User: A phenylalanine on a helix sits amid the site this nanobody covers on an HTH-like domain-containing protein from Enterobacterales.

Target: MKQSDVFTAIKFAVDNAKKGERTVTIQLEIIRHYKHLIGVDGKEFAEQVGLKPSLRTLFTDSMKLAGRLHAVNFNVEKI

Starting nanobody: EVQLVESGGGLVQPGGSLRLSCAASGFTLSDYGMAWYRQAPGKGRELVAGITTSGSTVYADSVKGRFTISRDNAKNTLYLQMNSLRPEDTAVYYCAAIRVDDGGYSPYTEYWGQGTLVTVSS

Predicted structure:
């Protein structure tokens, strides 16, 4: 799966989020797609997904969490 | 009983057009995010186009400007207009309904259609 397809899938999931669920949906999608997002900075992520630039810290913190979950073989298929 | 039934696939020459339809029954299409996926031989299923409950749309880069997703809530039907078709668009196309209501989970595909084959060949 190309990285641009990953961004498209994330944008679709976030745009489908219920009111009040947008932030948690962004975080779950970052965890789900962690391996494809390694090396992406928060500015690039926000631009590609159509998010406010103020969400850079959310991206950075979510990538840290996703990395820790990946290190213990967390099953991302169940979220 | 819930069903998604795709139609409109077929054989078409490069540069041609097709319009796919997906008739939904057993649920209200407007309550779901809707999408078209495709699967070419030997490849995984990939998102082609999606439309949210609010009408916001996404497209894979490979189909932008050529494909248009739309829905008719009165007919409970999803559409994909495919123009300027290329051999690489050859695949089985699937209609999908995406559940968006659970705050503990990212949206996920709840229902799949059986698929309709599109072949683009000289």

How do they meet?

Expert: That residue, target Phe12, touches binder Ala35, Leu47, Thr52, Val58 and Ile98. Numbering is sequential, not by an antibody scheme. Every structure and outcome here is a computational estimate, not a measurement.

User: Will the target be bound less tightly after V58S?

Expert: Yes, less tightly, by prediction. Val58 in CDR2 rests against target Thr8, Lys11 and Phe12. Serine probably offers too little nonpolar surface, and the variant cannot be placed reliably.

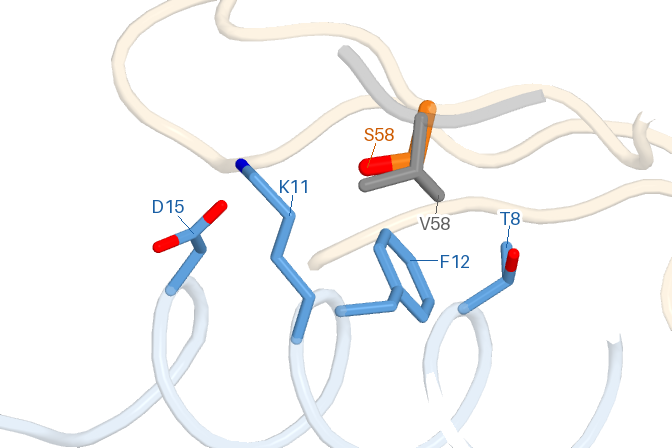
V58S, with the old side chain gray, the new orange, and target Thr8, Lys11, Phe12 and Asp15 blue. These views use one predicted model apiece and draw its polar contacts as dashes; a bond that most other predictions lack is treated as absent in the text.

User: Is the D101F/S106I variant a stronger binder?

Expert: No, it's predicted to be weaker. In CDR3, Asp101's backbone hydrogen-bonds to target Lys18, while Ser106 touches target Leu28 and bonds to Glu29. Isoleucine lacks serine's hydroxyl, but the new arrangement is uncertain and either edit could be responsible.

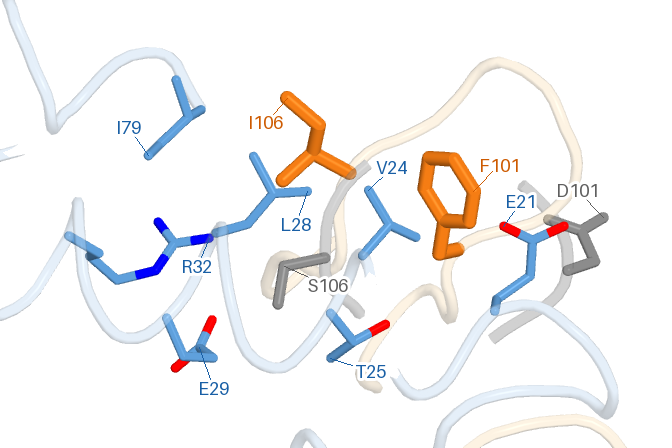
D101F/S106I with target Glu21, Thr25, Leu28 and Glu29.

User: What does Y105E do to binding?

Expert: Predicted binding weakens. Tyr105 in CDR3 lies against target Ile79, a hydrophobic partner that may suit glutamate poorly. No dependable complex emerges.

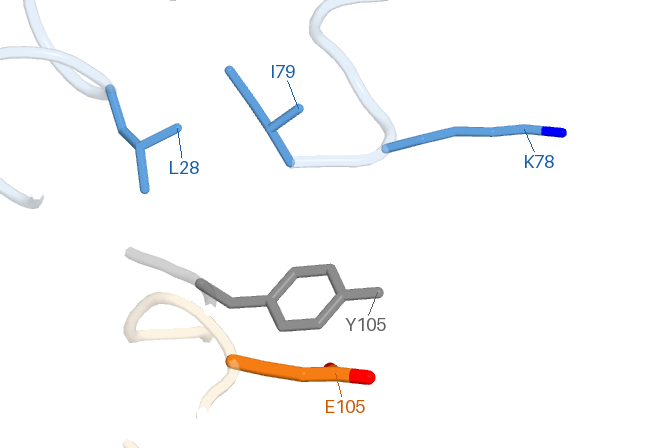
Y105E overlaid on the earlier pose, with target Leu28, Lys78 and Ile79.

User: Is G50Y bad news for binding?

Expert: Yes, the prediction is bad news. Gly50 in CDR2 grazes target Phe12, possibly leaving no room for a ring. Tyrosine's contacts are unresolved.

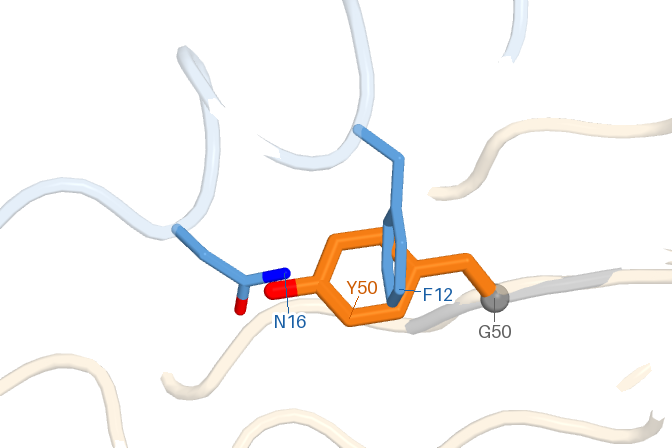
G50Y overlaid on the earlier pose, with target Phe12 and Asn16.

User: Will G33A loosen binding?

Expert: Yes, it's expected to. Gly33 in CDR1 just brushes target Asn16. The variant's placement is unclear, but even a methyl group might crowd the site or alter the backbone.

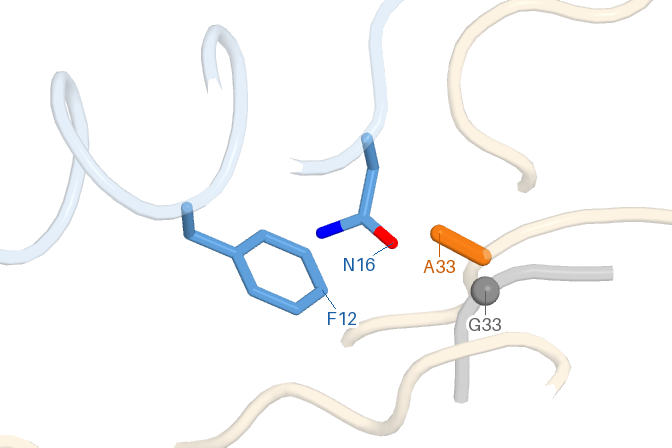
G33A with target Phe12 and Asn16.

User: Is the M34W variant stronger?

Expert: No, it's modelled as a weaker binder, without a trustworthy pose. Met34 in CDR1 hardly reaches target Phe12, so bulky tryptophan may instead disturb the nanobody's own packing.

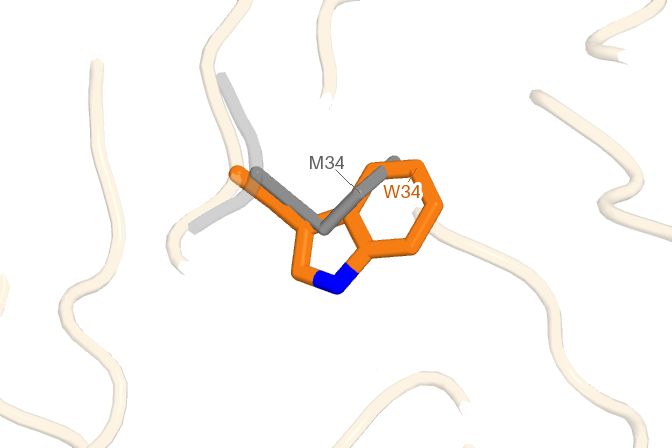
M34W, with no target residue close enough to draw.

User: What consequence does D101A have?

Expert: Predicted binding strengthens, and this replaces the start as the current lead. Where Asp101 has a backbone bond to target Lys18, Ala101 bonds backbone to backbone with target Asn16 and Lys18 and touches Ala17. Binder Ser56 gains a hydrogen bond to target Asp15, and binder Val100 and Asp102 reach Lys18, though binder Thr52 leaves Asn16. Removing the charge may let the loop settle closer.

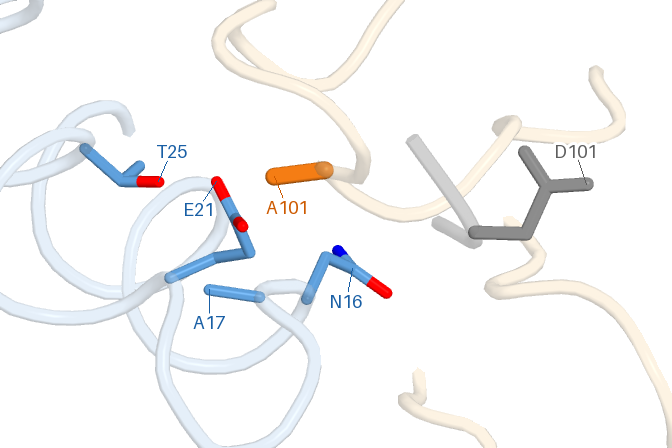
D101A, the old binder overlaid on the new pose, with target Asn16, Ala17, Glu21 and Thr25.

User: Will the target be held less tightly after V58F?

Expert: Yes, less tightly, in the model. Phenylalanine is plausibly too large for valine's niche among target Thr8, Lys11 and Phe12, though its position is uncertain.

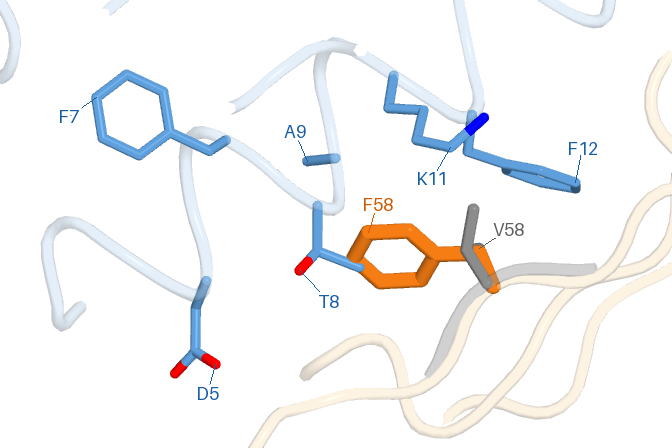
V58F overlaid on the earlier pose, with target Thr8, Lys11 and Phe12.

User: Does S56G/G104Y make a stronger binder?

Expert: No, a weaker one is predicted, with no settled pose. Glycine removes the CDR2 hydroxyl that bonds to target Asp15. Tyrosine might distort CDR3 where Gly104's backbone bonds to target Glu21. This round cannot separate the two.

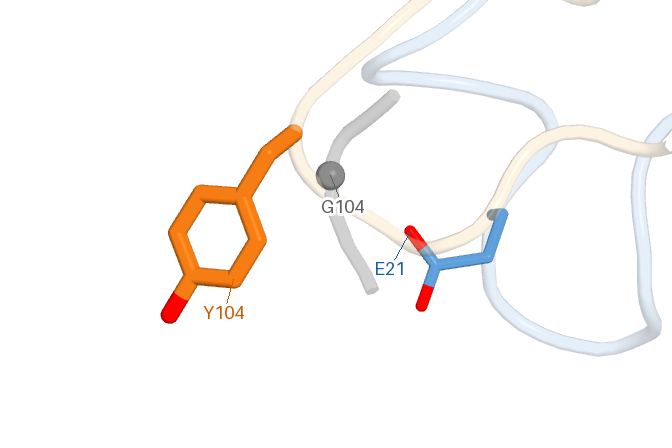
G104Y with target Glu21.

User: How does V58N/A101D affect binding?

Expert: Predicted binding becomes far weaker. Polar asparagine replaces the valine beside target Phe12, and aspartate undoes the alanine edit beside target Asn16 through Lys18. Both may contribute, but the new contacts are unknown.

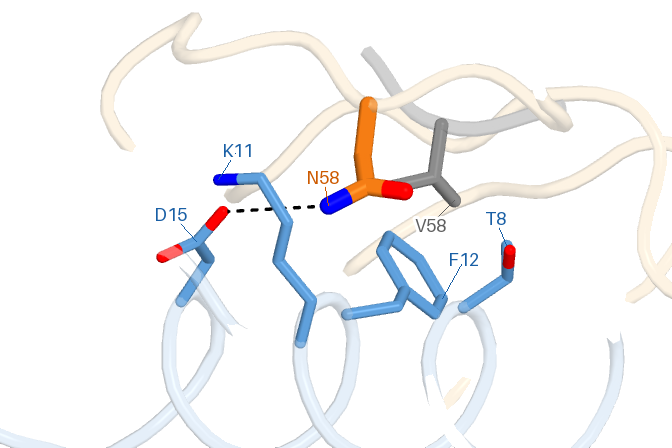
V58N with target Thr8, Lys11, Phe12 and Asp15.

User: Is G33L/G50Y bad news?

Expert: Yes, very bad news for computed binding. These glycines skim target Asn16 and Phe12, respectively. No reliable pose remains, but crowding would fit the earlier losses at both positions.

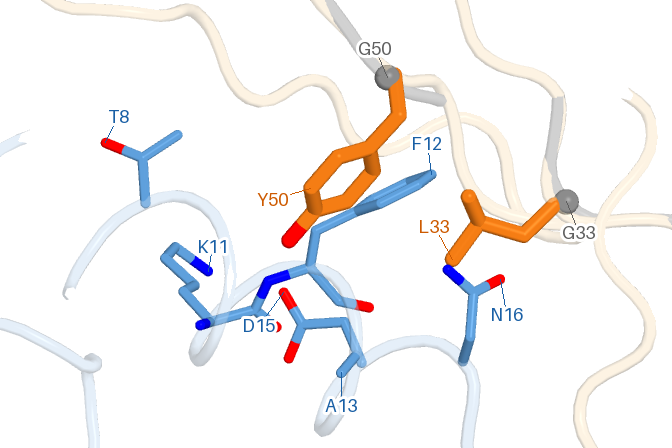
G33L/G50Y overlaid on the earlier pose, with target Phe12 and Asn16.

User: Will binding be looser after V58L?

Expert: Yes, far looser, by prediction. Leucine is hydrophobic too, yet finds no convincing fit against target Thr8, Lys11 and Phe12. Valine's compact, beta-branched shape seems to matter.

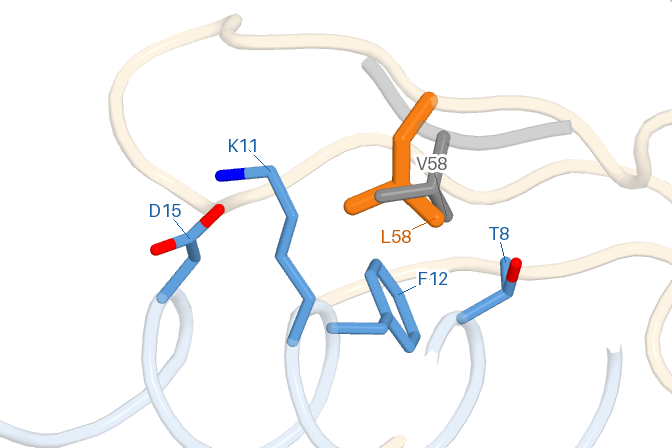
V58L with target Thr8, Lys11, Phe12 and Asp15.

User: Is the P107T variant a stronger binder?

Expert: No, it's predicted to be weaker. Pro107 in CDR3 nestles against target Ala13 and Asn16, whereas threonine makes a backbone hydrogen bond to target Arg32. Binder Thr52, Val100 and Ser106 gain contacts, but Ala101 loses its backbone bonds and Ser56 its bond to target Asp15. Proline's rigidity may keep the loop aligned.

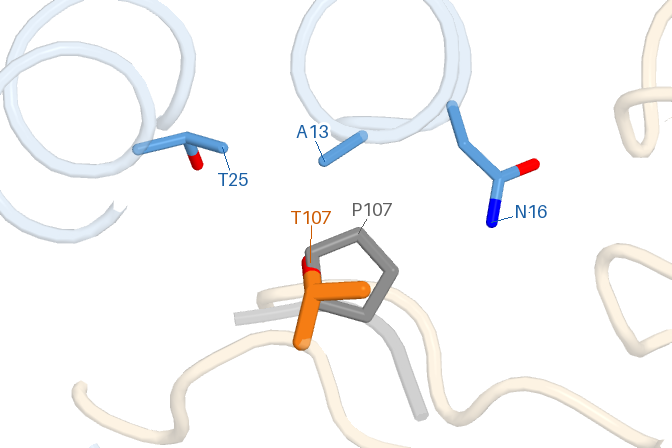
P107T with target Ala13, Asn16 and Thr25.

User: What follows from T52N?

Expert: Computed binding weakens. Thr52 in CDR2 presses against target Phe12 and Asp15. Asparagine lacks threonine's methyl group and may suit the ring less well, though the resulting geometry is doubtful.

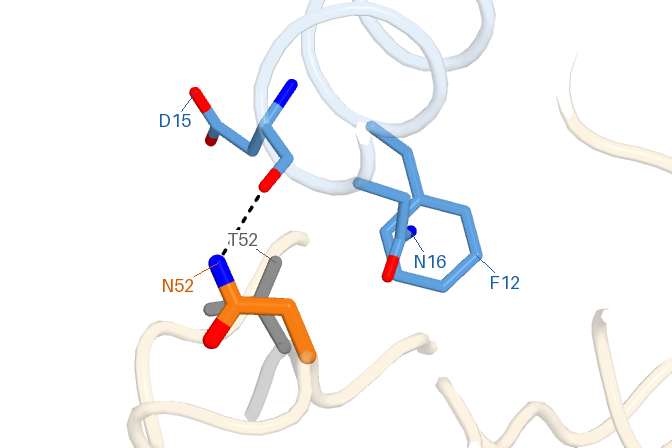
T52N with target Phe12, Asp15 and Asn16.

User: Is Y59S bad news for binding?

Expert: No, it's predicted to be neither good nor bad, so the current lead stays. Either side chain at this CDR2 position only grazes target Thr8. Binder Ser56 and Ala101 lose hydrogen bonds to target Asp15 and Lys18, respectively, suggesting those bonds are dispensable.

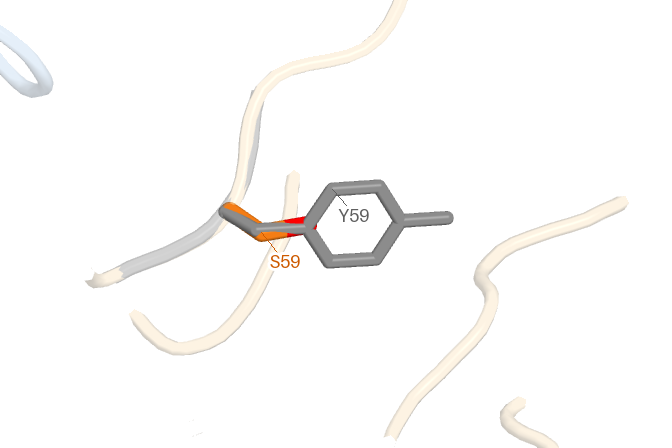
Y59S, with no target residue near enough to show.

User: Will the target be bound less tightly after A101N/Y105R?

Expert: No, more tightly, by prediction, and both edits join the current lead. Asn101 gives up alanine's backbone bonds and only brushes target Lys18 and Glu21. Arg105 lies against target Ile79, whereas the preceding lead's tyrosine scarcely touches target Leu28. Arginine's long, positive side chain may suit this end of the target, near Glu77, but neither edit can be credited alone.

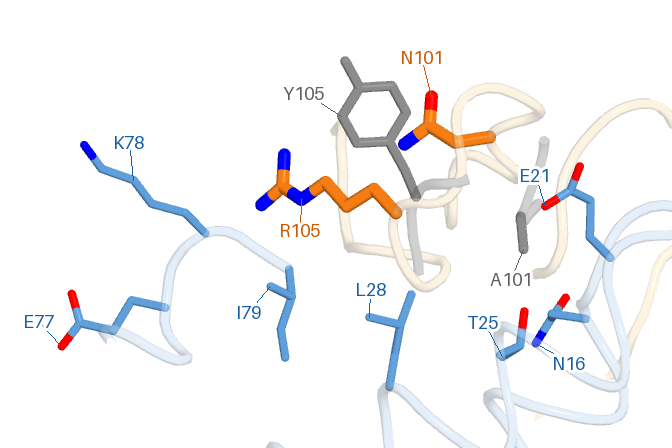
A101N/Y105R with target Glu21, Thr25, Leu28, Glu77 and Ile79.

User: Is the Y59T/R105V variant stronger?

Expert: No, it's modelled as weaker. Binder position 59 still grazes target Thr8, valine keeps the contact with target Ile79, and binder Asn101 gains a bond to target Lys18's backbone. These contacts don't explain the decline. Since Y59S is neutral, losing arginine is the likelier cause, though unproven.

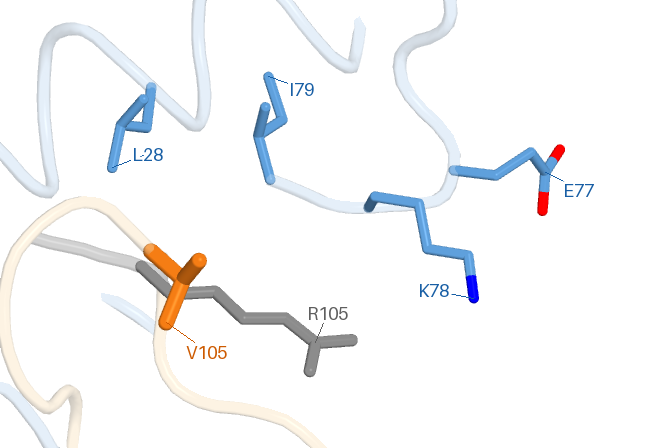
R105V with target Leu28, Glu77, Lys78 and Ile79.

User: What consequence does L29F have?

Expert: Predicted binding becomes stronger, and the edit is kept. Neither residue at this CDR1 position steadily touches the target, so contacts offer no explanation. Phenylalanine might support the loop from within.

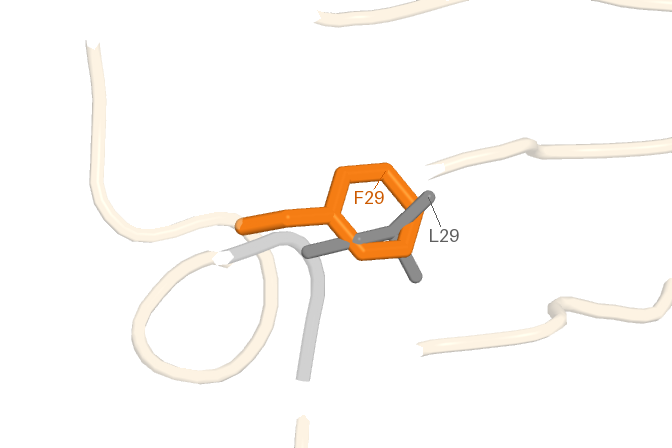
L29F, with no target residue within drawing range.

User: Which design is best overall?

Expert: The current lead, carrying L29F/D101N/Y105R relative to the start, which it far surpasses in predicted binding.

Final nanobody: EVQLVESGGGLVQPGGSLRLSCAASGFTFSDYGMAWYRQAPGKGRELVAGITTSGSTVYADSVKGRFTISRDNAKNTLYLQMNSLRPEDTAVYYCAAIRVNDGGRSPYTEYWGQGTLVTVSS

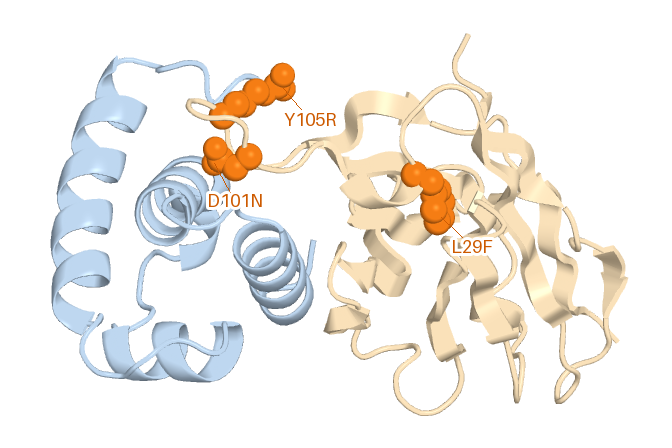
The final complex, target pale blue and binder pale orange, with the side chains changed by L29F/D101N/Y105R as orange spheres.

User: What does this target want from a binder?

Expert: The predictions favor a snug, largely nonpolar cradle for target Phe12, built from binder Ala35, Leu47, Thr52, Val58 and Ile98, with glycines at 33 and 50. Away from the interface, they prefer Phe29 to leucine.

In CDR3, they favor Val100 and rigid Pro107 against target Asn16, and small, polar Ser106 bonding to target Glu29. Neutral Asn101 and positive Arg105 are favored as a pair: in the final model, the first hydrogen-bonds to target Thr25, while the second bonds to target Glu77's backbone and lies along Lys78 and Ile79.

They argue against enlarging binder positions 33, 34 and 50, placing acidic residues at 101 or 105, and trusting seemingly mild swaps beside target Phe12, such as T52N or V58L.